Mutations at the interface between a minibinder and a DUF4019 protein

The target was a DUF4019 domain-containing protein from a Xanthomonadales bacterium, or possibly a single domain of it.

Target sequence: MVQPLPAAAPPVVVVKVEPPVATALVKRFAAAYSAGDGSQFDEVLADGLQGPVLEQMRTRIASASMRYLEVGEMQWLDGAANLQAQASVRETFVPQGGKRAETRVGQMRWAFQLENGQPKIAGLEFRAN

Starting binder, a 63-residue miniprotein: NEITAEELIEQFAAMLKQYFPPDDPDYKKNKKKAEEAQKHPEGYTPIGVLKLIQEAFKNVLKK

The two are predicted to dock like this:
């Protein structure tokens, strides 16, 4: 049996998502949403994740002509088995056929989880200010 | 509820620093666009600036 791949797989099994990895996930989430890239947007999400915020965002990826999600400073939440983060966000979008940018401001919260050893966003909430 | 082109231009400049390494050719190219927009905001609409932001994010994702 031949193992041509490097044996440099992580020597420590990561059992939870840590803040630097979670920050990178949120950045990819915001970048994919803002670019309107549904495939990249889905890649950072846990399989089968659902919810009204995700439904709205997927609709805007599919139909809005422009969108931008600005994410503020991350705040880390204690007390859960999985890491959670919260940040102020501003979403700017132009509805399909629209001529004006609309904006929403509020707080977004992400929960993070390993899925088959890969870090994923496993929960998503938004509360308008 | 409304966002101005000027506000979006500042957000464009800020996102470039957040998402690009400083030596990235795409950073340098988009930084020039952001600086021009900062000097002449009267030549931009909110939708026009959003297009610049969207194109910059497409560059981020291709890395």
């Amino acid at each position: 049996m031949v193992q041509p791949l490097p044996a440099a797989a992580p020597p420590v099994v990561v059992v939870k998502v840590e803040p630097p990895v979670a920050t990178a996930l949120v950045k990819r989430f915001a970048a994919a949403y803002s670019a309107g890239d549904g495939s990249q947007f889905d890649e950072v999400l846990a399989d089968g994740l659902q919810g009204p915020v995700l439904e709205q965002m997927r609709t805007r990826i599919a139909s809005a002509s422009m969108r931008y999600l600005e994410v503020g400073e991350m705040q880390w939440l204690d007390g859960a088995a999985n890491l959670q983060a919260q940040a102020s966000v501003r979403e700017t979008f132009v509805p399909q056929g629209g001529k004006r940018a609309e904006t929403r401001v509020g707080q977004m919260r992400w929960a993070f989880q390993l899925e088959n050893g890969q870090p994923k966003i496993a929960g998503l909430e938004f509360r308008a200010n | 509820n409304e966002i101005t082109a000027e506000e979006l231009i500042e957000q464009f400049a800020a996102m470039l620093k957040q998402y690009f390494p400083p030596d990235d050719p795409d950073y340098k190219k988009n930084k020039k666009k952001a600086e021009e927009a900062q000097k002449h905001p009267e030549g931009y609409t909110p939708i026009g600036v959003l297009k610049l932001i969207q194109e910059a994010f497409k560059n981020v994702l291709k890395k």

The site on the target spanned a helical stretch from K27 to Q40, a sheet bearing M66, Y68, E70, R90, T92 and V94, and a loop around R100. The binder met it mainly through its first and third helices. Each trial mutated the best design so far, called the reference, and was compared with it. All structures and effects on binding came from computational prediction, and none was measured.

The first trial combined L8->Y and M15->L in the first helix, and the predicted hold on the target became much looser. L8 and M15 had only grazed the target's Y68, whereas Y8 packed against the target's T92 and L15 against Y68. Elsewhere, the binder's I47 and F57 lost contact with the target's K99 and A35, respectively. Local gains may have come at the expense of the third helix's fit.

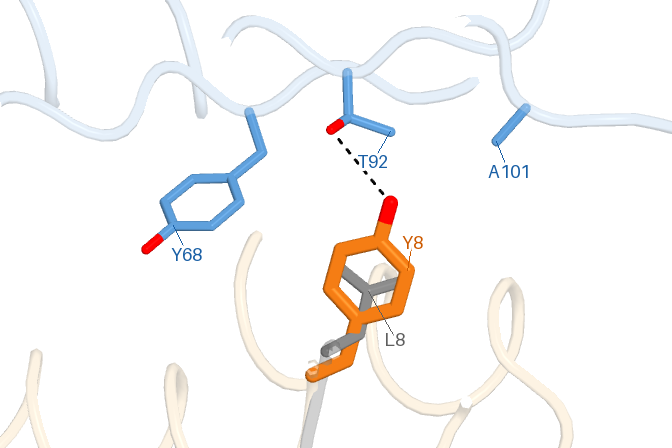
L8->Y near the target's Y68, T92 and A101, with the old side chain gray, the new one orange and target residues blue. In every panel, a dashed line is a polar contact in that particular model; a bond that most other predictions lack is treated as absent in the text.

A binder carrying Q11->W and Q54->W fell far short of the reference in predicted binding. Q11 had rested on the target's Y68 and hydrogen bonded to E70, while Q54, in the third helix, had lain against the target's A35 and M66. The variant could not be placed reliably. Tryptophan's rigid bulk may have been hard to accommodate at either position.

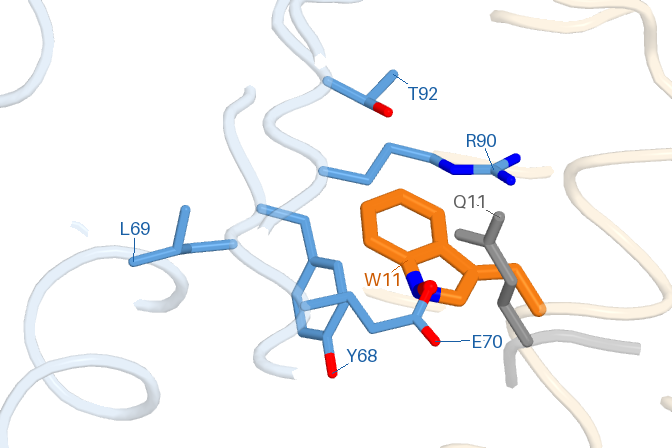
Q11->W beside the target's Y68, E70 and R90.

In the variant with Y19->Q and F57->L, the modelled hold was far weaker. Y19, in the first helix, had packed against the target's K27, and F57, in the third, against the target's A31, S34, A35 and Y68. Both aromatic rings were removed at once and no trustworthy binding mode emerged, so neither mutation could be singled out.

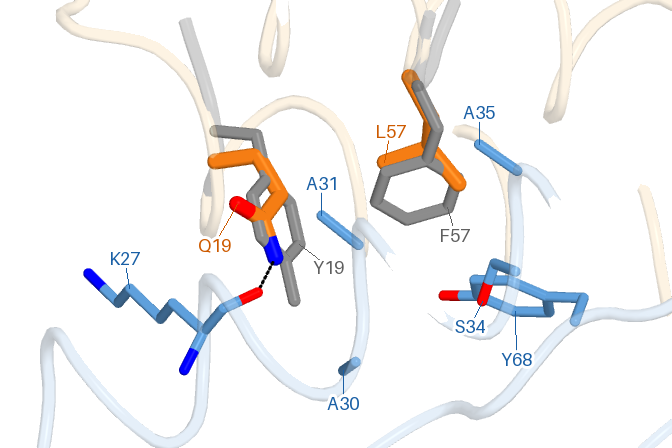
F57->L and Y19->Q with the target's K27, A31, S34, A35 and Y68.

With L8->Y and K58->A, the binder was expected to bind much less strongly. Y8 again reached the target's T92, while A58, like the lysine before it, only brushed the target's A35. The binder's L50 lost its own contact with T92, and Q11 its hydrogen bond to the target's E70. Two large losses sharing Y8 suggested that its ring crowded the sheet, although it was never tested alone.

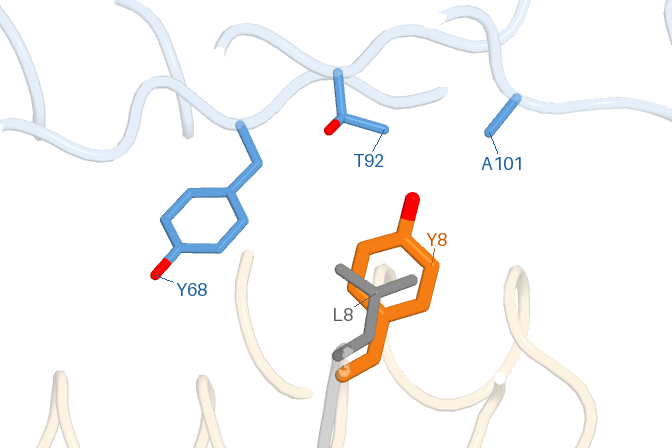
L8->Y with the target's Y68, T92 and A101.

For I47->V and F57->S, both in the third helix, predicted binding improved. V47 drew back from the target's V94 and K99, where isoleucine had packed. S57 gave up the target's Y68 but stayed against A31, S34 and A35. Meanwhile the binder's M15 settled onto Y68, V60 onto A31, and L61 formed a backbone hydrogen bond to the target's R28. Smaller side chains may have let the helices seat more closely, though the credit could not be divided. This pair was carried forward as the new reference.

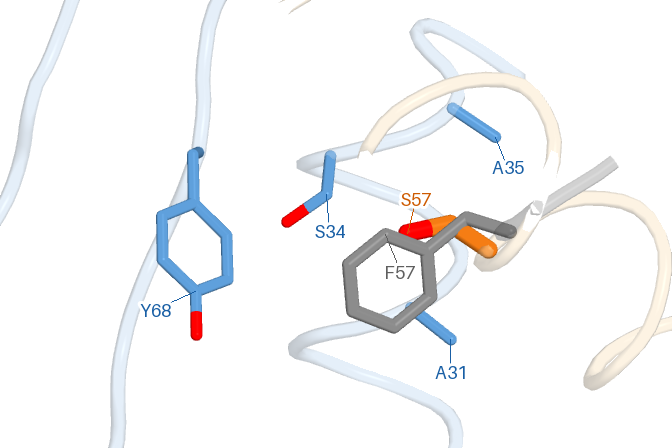
F57->S facing the target's A31, S34, A35 and Y68.

The next change was Q11->N with L61->I, and the computed hold loosened. The shorter N11 hydrogen bonded to the target's E70 but no longer packed against it. I61, near the end of the third helix, kept leucine's contacts with the target's R28, A31, A32, D37 and Q40. The binder's E7 gained a salt bridge to the target's R90, but M15 left Y68. Reduced packing on the sheet was one possible cause.

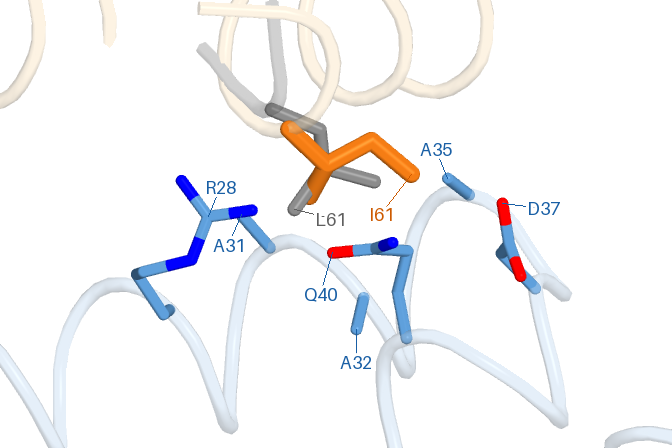
L61->I among the target's R28, A31, A32, D37 and Q40.

Carrying N1->F at its amino terminus, the binder underperformed the reference in predicted binding. Both residues packed against the target's T103 and made a backbone-to-backbone hydrogen bond with it, which needs no particular side chain. The contacts did not explain the decline.

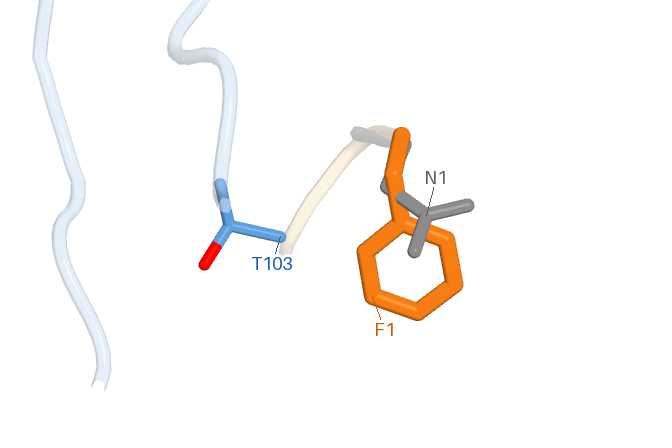
N1->F next to the target's T103.

In the V60->M variant, the hold was predicted to be weaker. Valine had sat on the target's A31, whereas the longer methionine lay against K27 and R28. The binder's Y19 moved from K27 to A31, and L61 lost the target's D37, although Q54 gained a hydrogen bond to the backbone of the target's A35. A compact side chain probably disturbed its neighbours less.

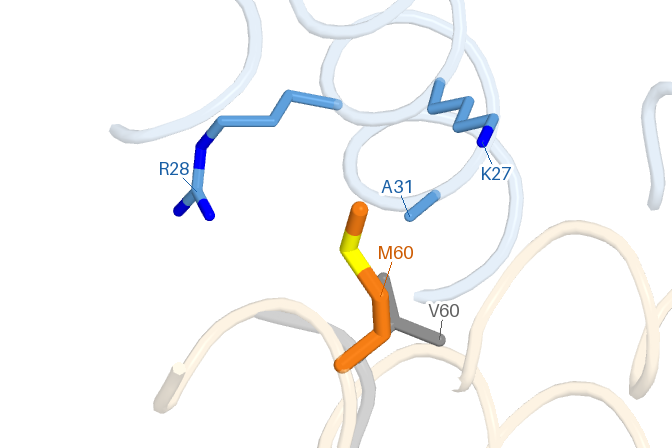
V60->M with the target's K27, R28 and A31.

Once mutated by L61->Y, the binder was expected to bind far less strongly. Leucine had nestled among the target's A31, A32, D37 and Q40, but the variant had no dependable placement. A large ring with a polar tip may have fitted poorly against these alanines.

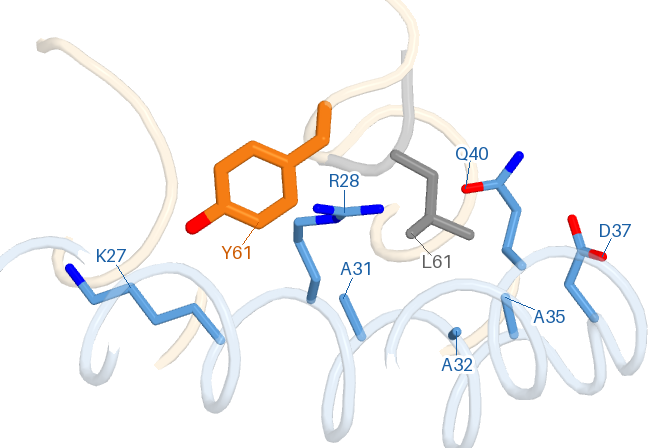
L61->Y near the target's R28, A31, A32, D37 and Q40.

As for Q54->R, modelled binding improved. Arginine packed against the target's A35 and M66, just as glutamine had, and no salt bridge appeared. Its longer aliphatic stem might have covered these nonpolar residues better, but the contacts alone did not account for the gain. R54 joined the reference.

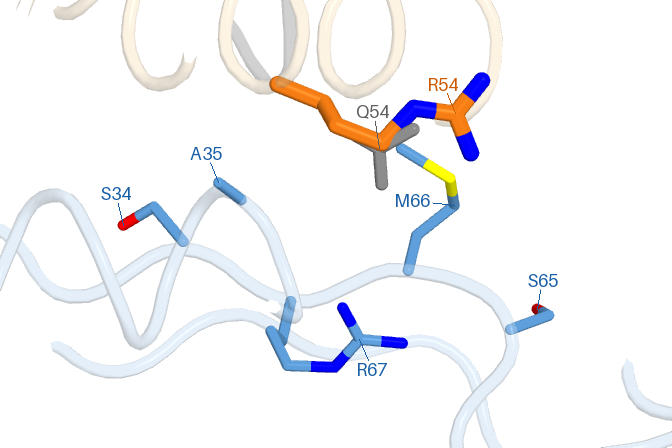
Q54->R beside the target's A35 and M66.

The following mutation was Q11->R, and the predicted hold tightened. Glutamine had packed on the target's Y68 and E70 and hydrogen bonded to the latter. Arginine formed a salt bridge with E70 and packed against it and the target's R90. The binder's I3 also gained packing and a backbone-to-backbone hydrogen bond with the target's A101, and L50 reached Y68, while L61 lost D37. Pairing with the carboxylate, helped by these gains, apparently outweighed any repulsion from the nearby R90. R11 was carried forward.

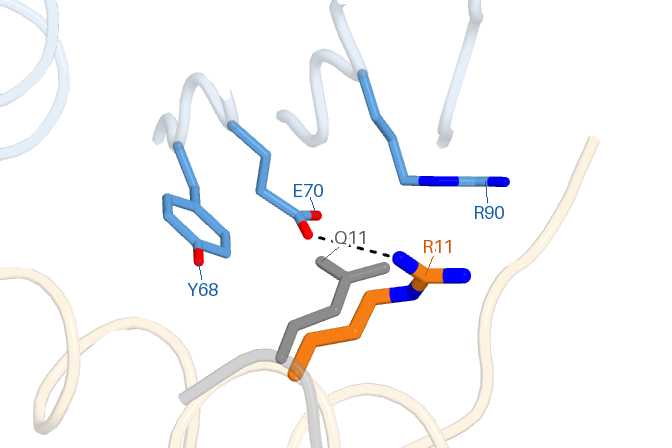
Q11->R with the target's Y68, E70 and R90.

A binder bearing E2->A and L50->M roughly matched the reference in computed binding. A2, in the terminal loop, lost glutamate's salt bridge to the target's R100. M50, in the third helix, kept leucine's contacts with the target's M66, Y68 and T92 and added R67 and V94, though the binder's V47 lost V94. Broader packing may have offset the missing charge pair, or neither mattered much. The reference was retained.

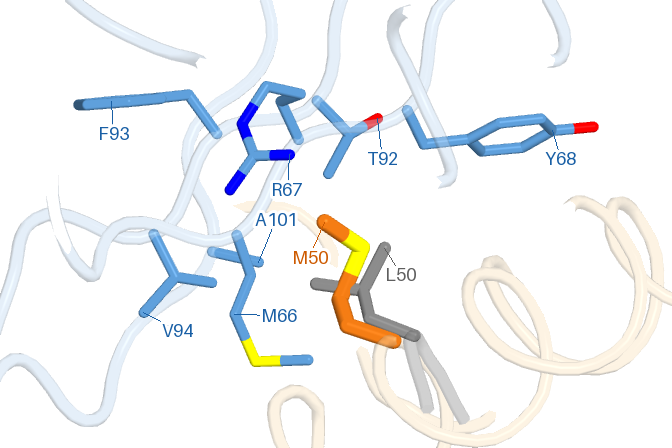
L50->M over the target's M66, R67, Y68, T92 and V94.

The L61->F variant had a weaker predicted hold. Phenylalanine still packed against the target's A31, A32 and Q40, but the backbone hydrogen bond to R28 disappeared, as did the binder's L50 contact with the target's Y68. The decline was smaller than with tyrosine, consistent with a position that disliked both a bulky ring and added polarity.

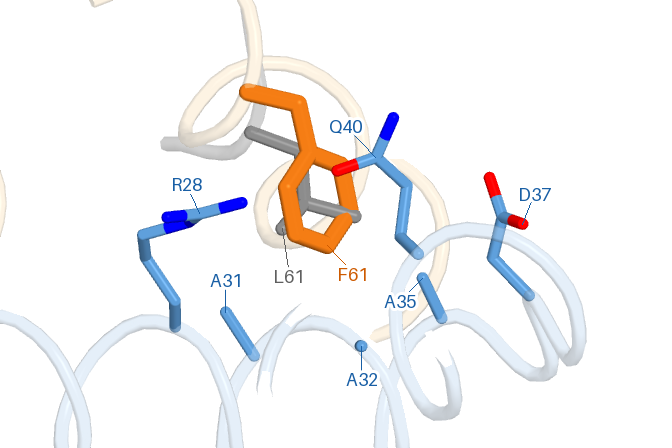
L61->F among the target's R28, A31, A32 and Q40.

Given L8->I, the binder was expected to bind about as strongly as before. Leucine had only skimmed the target's Y68, T92 and A101, while isoleucine packed on T92. The binder's P46 reached A101, but E2 lost its salt bridge to the target's R100. An aliphatic residue of the same size seemed to be tolerated, and L8 was kept.

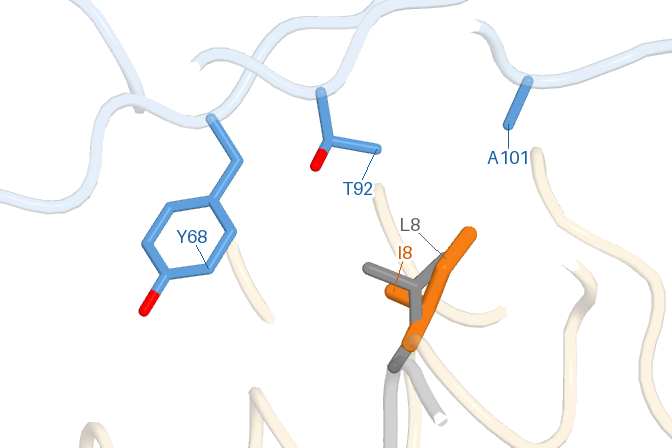
L8->I near the target's Y68, T92 and A101.

With L8->P, predicted binding suffered greatly. Proline made no lasting contact with the sheet that leucine had skimmed, and the binder shifted on the target. Its N1 lost the hydrogen bond to the target's T103 and its E2 left R100, while M15 and Y19 made new contacts. Proline lacks the amide hydrogen used in helical hydrogen bonding, so it may have distorted the first helix and displaced the terminal loop.

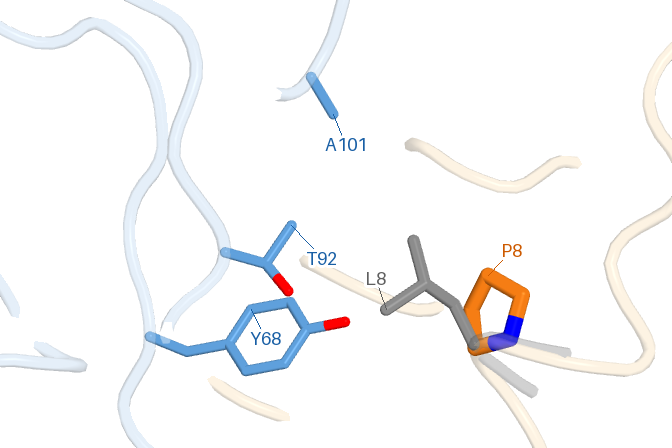
L8->P with the target's Y68, T92 and A101.

Another trial paired I53->Y with R54->I in the third helix, and the modelled hold was looser. Y53 packed on the target's Y68, as isoleucine had, while I54 kept the target's M66 but lost A35. Despite some gains elsewhere, the binder's L50, S57 and R11 lost packing against the target's Y68, S34 and E70, respectively. Either the shorter reach at position 54 or the added ring could have been responsible.

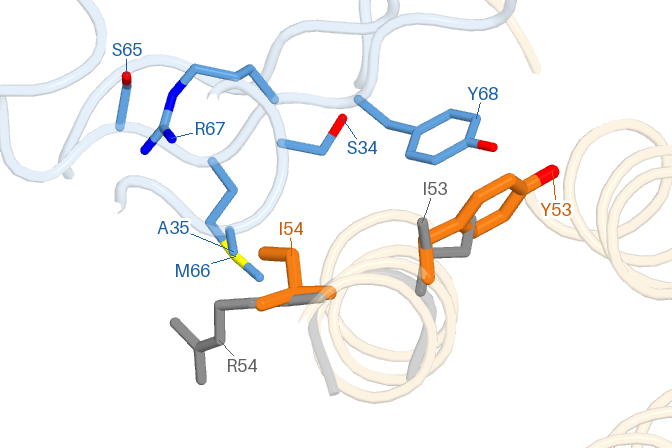
R54->I and I53->Y with the target's S34, A35, M66 and Y68.

The binder carrying L61->D was predicted to bind far more weakly than the reference, and its position on the target was uncertain. Leucine had covered the target's A31, A32 and Q40. Aspartate would have put a negative charge against that largely nonpolar patch and near the target's D37, a likely reason for the loss.

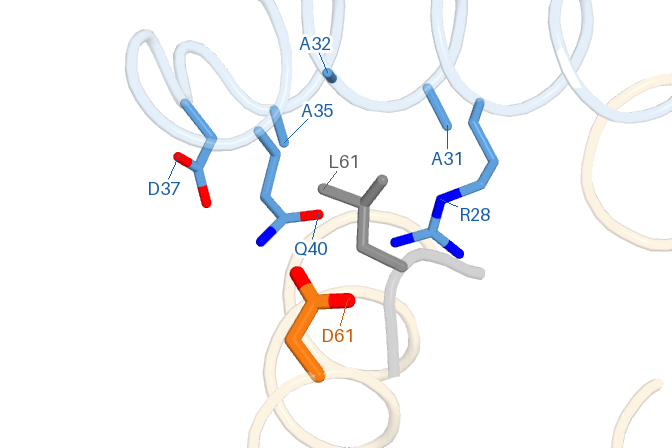
L61->D, overlaid on the reference's pose, with the target's A31, A32, D37 and Q40.

In the Q18->V variant, the computed hold was essentially unchanged. Valine, in the first helix, preserved the backbone hydrogen bond to the target's K27 but could not make glutamine's side-chain bond to the backbone of the target's V71. That bond apparently contributed little, and Q18 was retained.

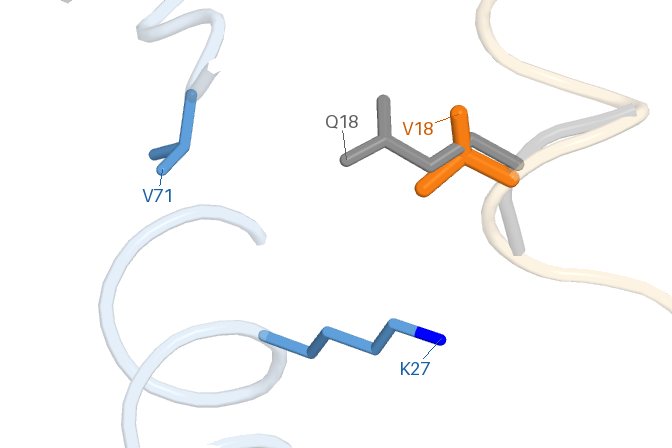
Q18->V beside the target's K27 and V71.

The best design overall carried Q11->R, I47->V, Q54->R and F57->S. It was predicted to bind far better than the starting binder, with a confidently modelled interface.

Final binder: NEITAEELIERFAAMLKQYFPPDDPDYKKNKKKAEEAQKHPEGYTPVGVLKLIREASKNVLKK

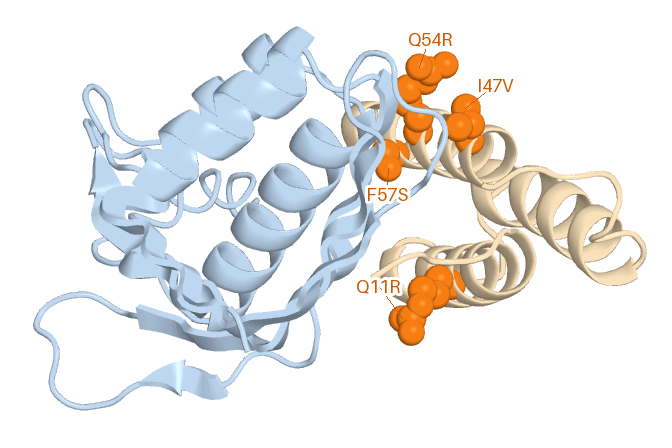
The final complex, with the target pale blue, the binder pale orange and the side chains that differ from the start as orange spheres.

Taken together, the predictions favored a binder whose third helix lay across both the target's helix and its sheet. Against the target's A31, S34 and A35, they favored a small serine at binder position 57, introduced together with V47, and a compact valine at 60. Position 61 did best with leucine, with aromatic or acidic replacements each weakening predicted binding. The binder's M15, L50 and I53 supplied nonpolar cover around the target's Y68, while arginine at 54 spanned the target's A35 and M66.

In the first helix, the predictions favored a long, positive side chain at position 11 to pair with the target's E70, and leucine or isoleucine at 8. The binder's Y19 rested on the target's K27, and its terminal loop made backbone hydrogen bonds to the target's A101 and T103, whereas the side-chain bonds of E2 and Q18 appeared less important. Proline at 8, phenylalanine at 1 and methionine at 60 were disfavored. So, less certainly, were tyrosine at 8 or 53 and tryptophan at 11 or 54, which were tested only in combination.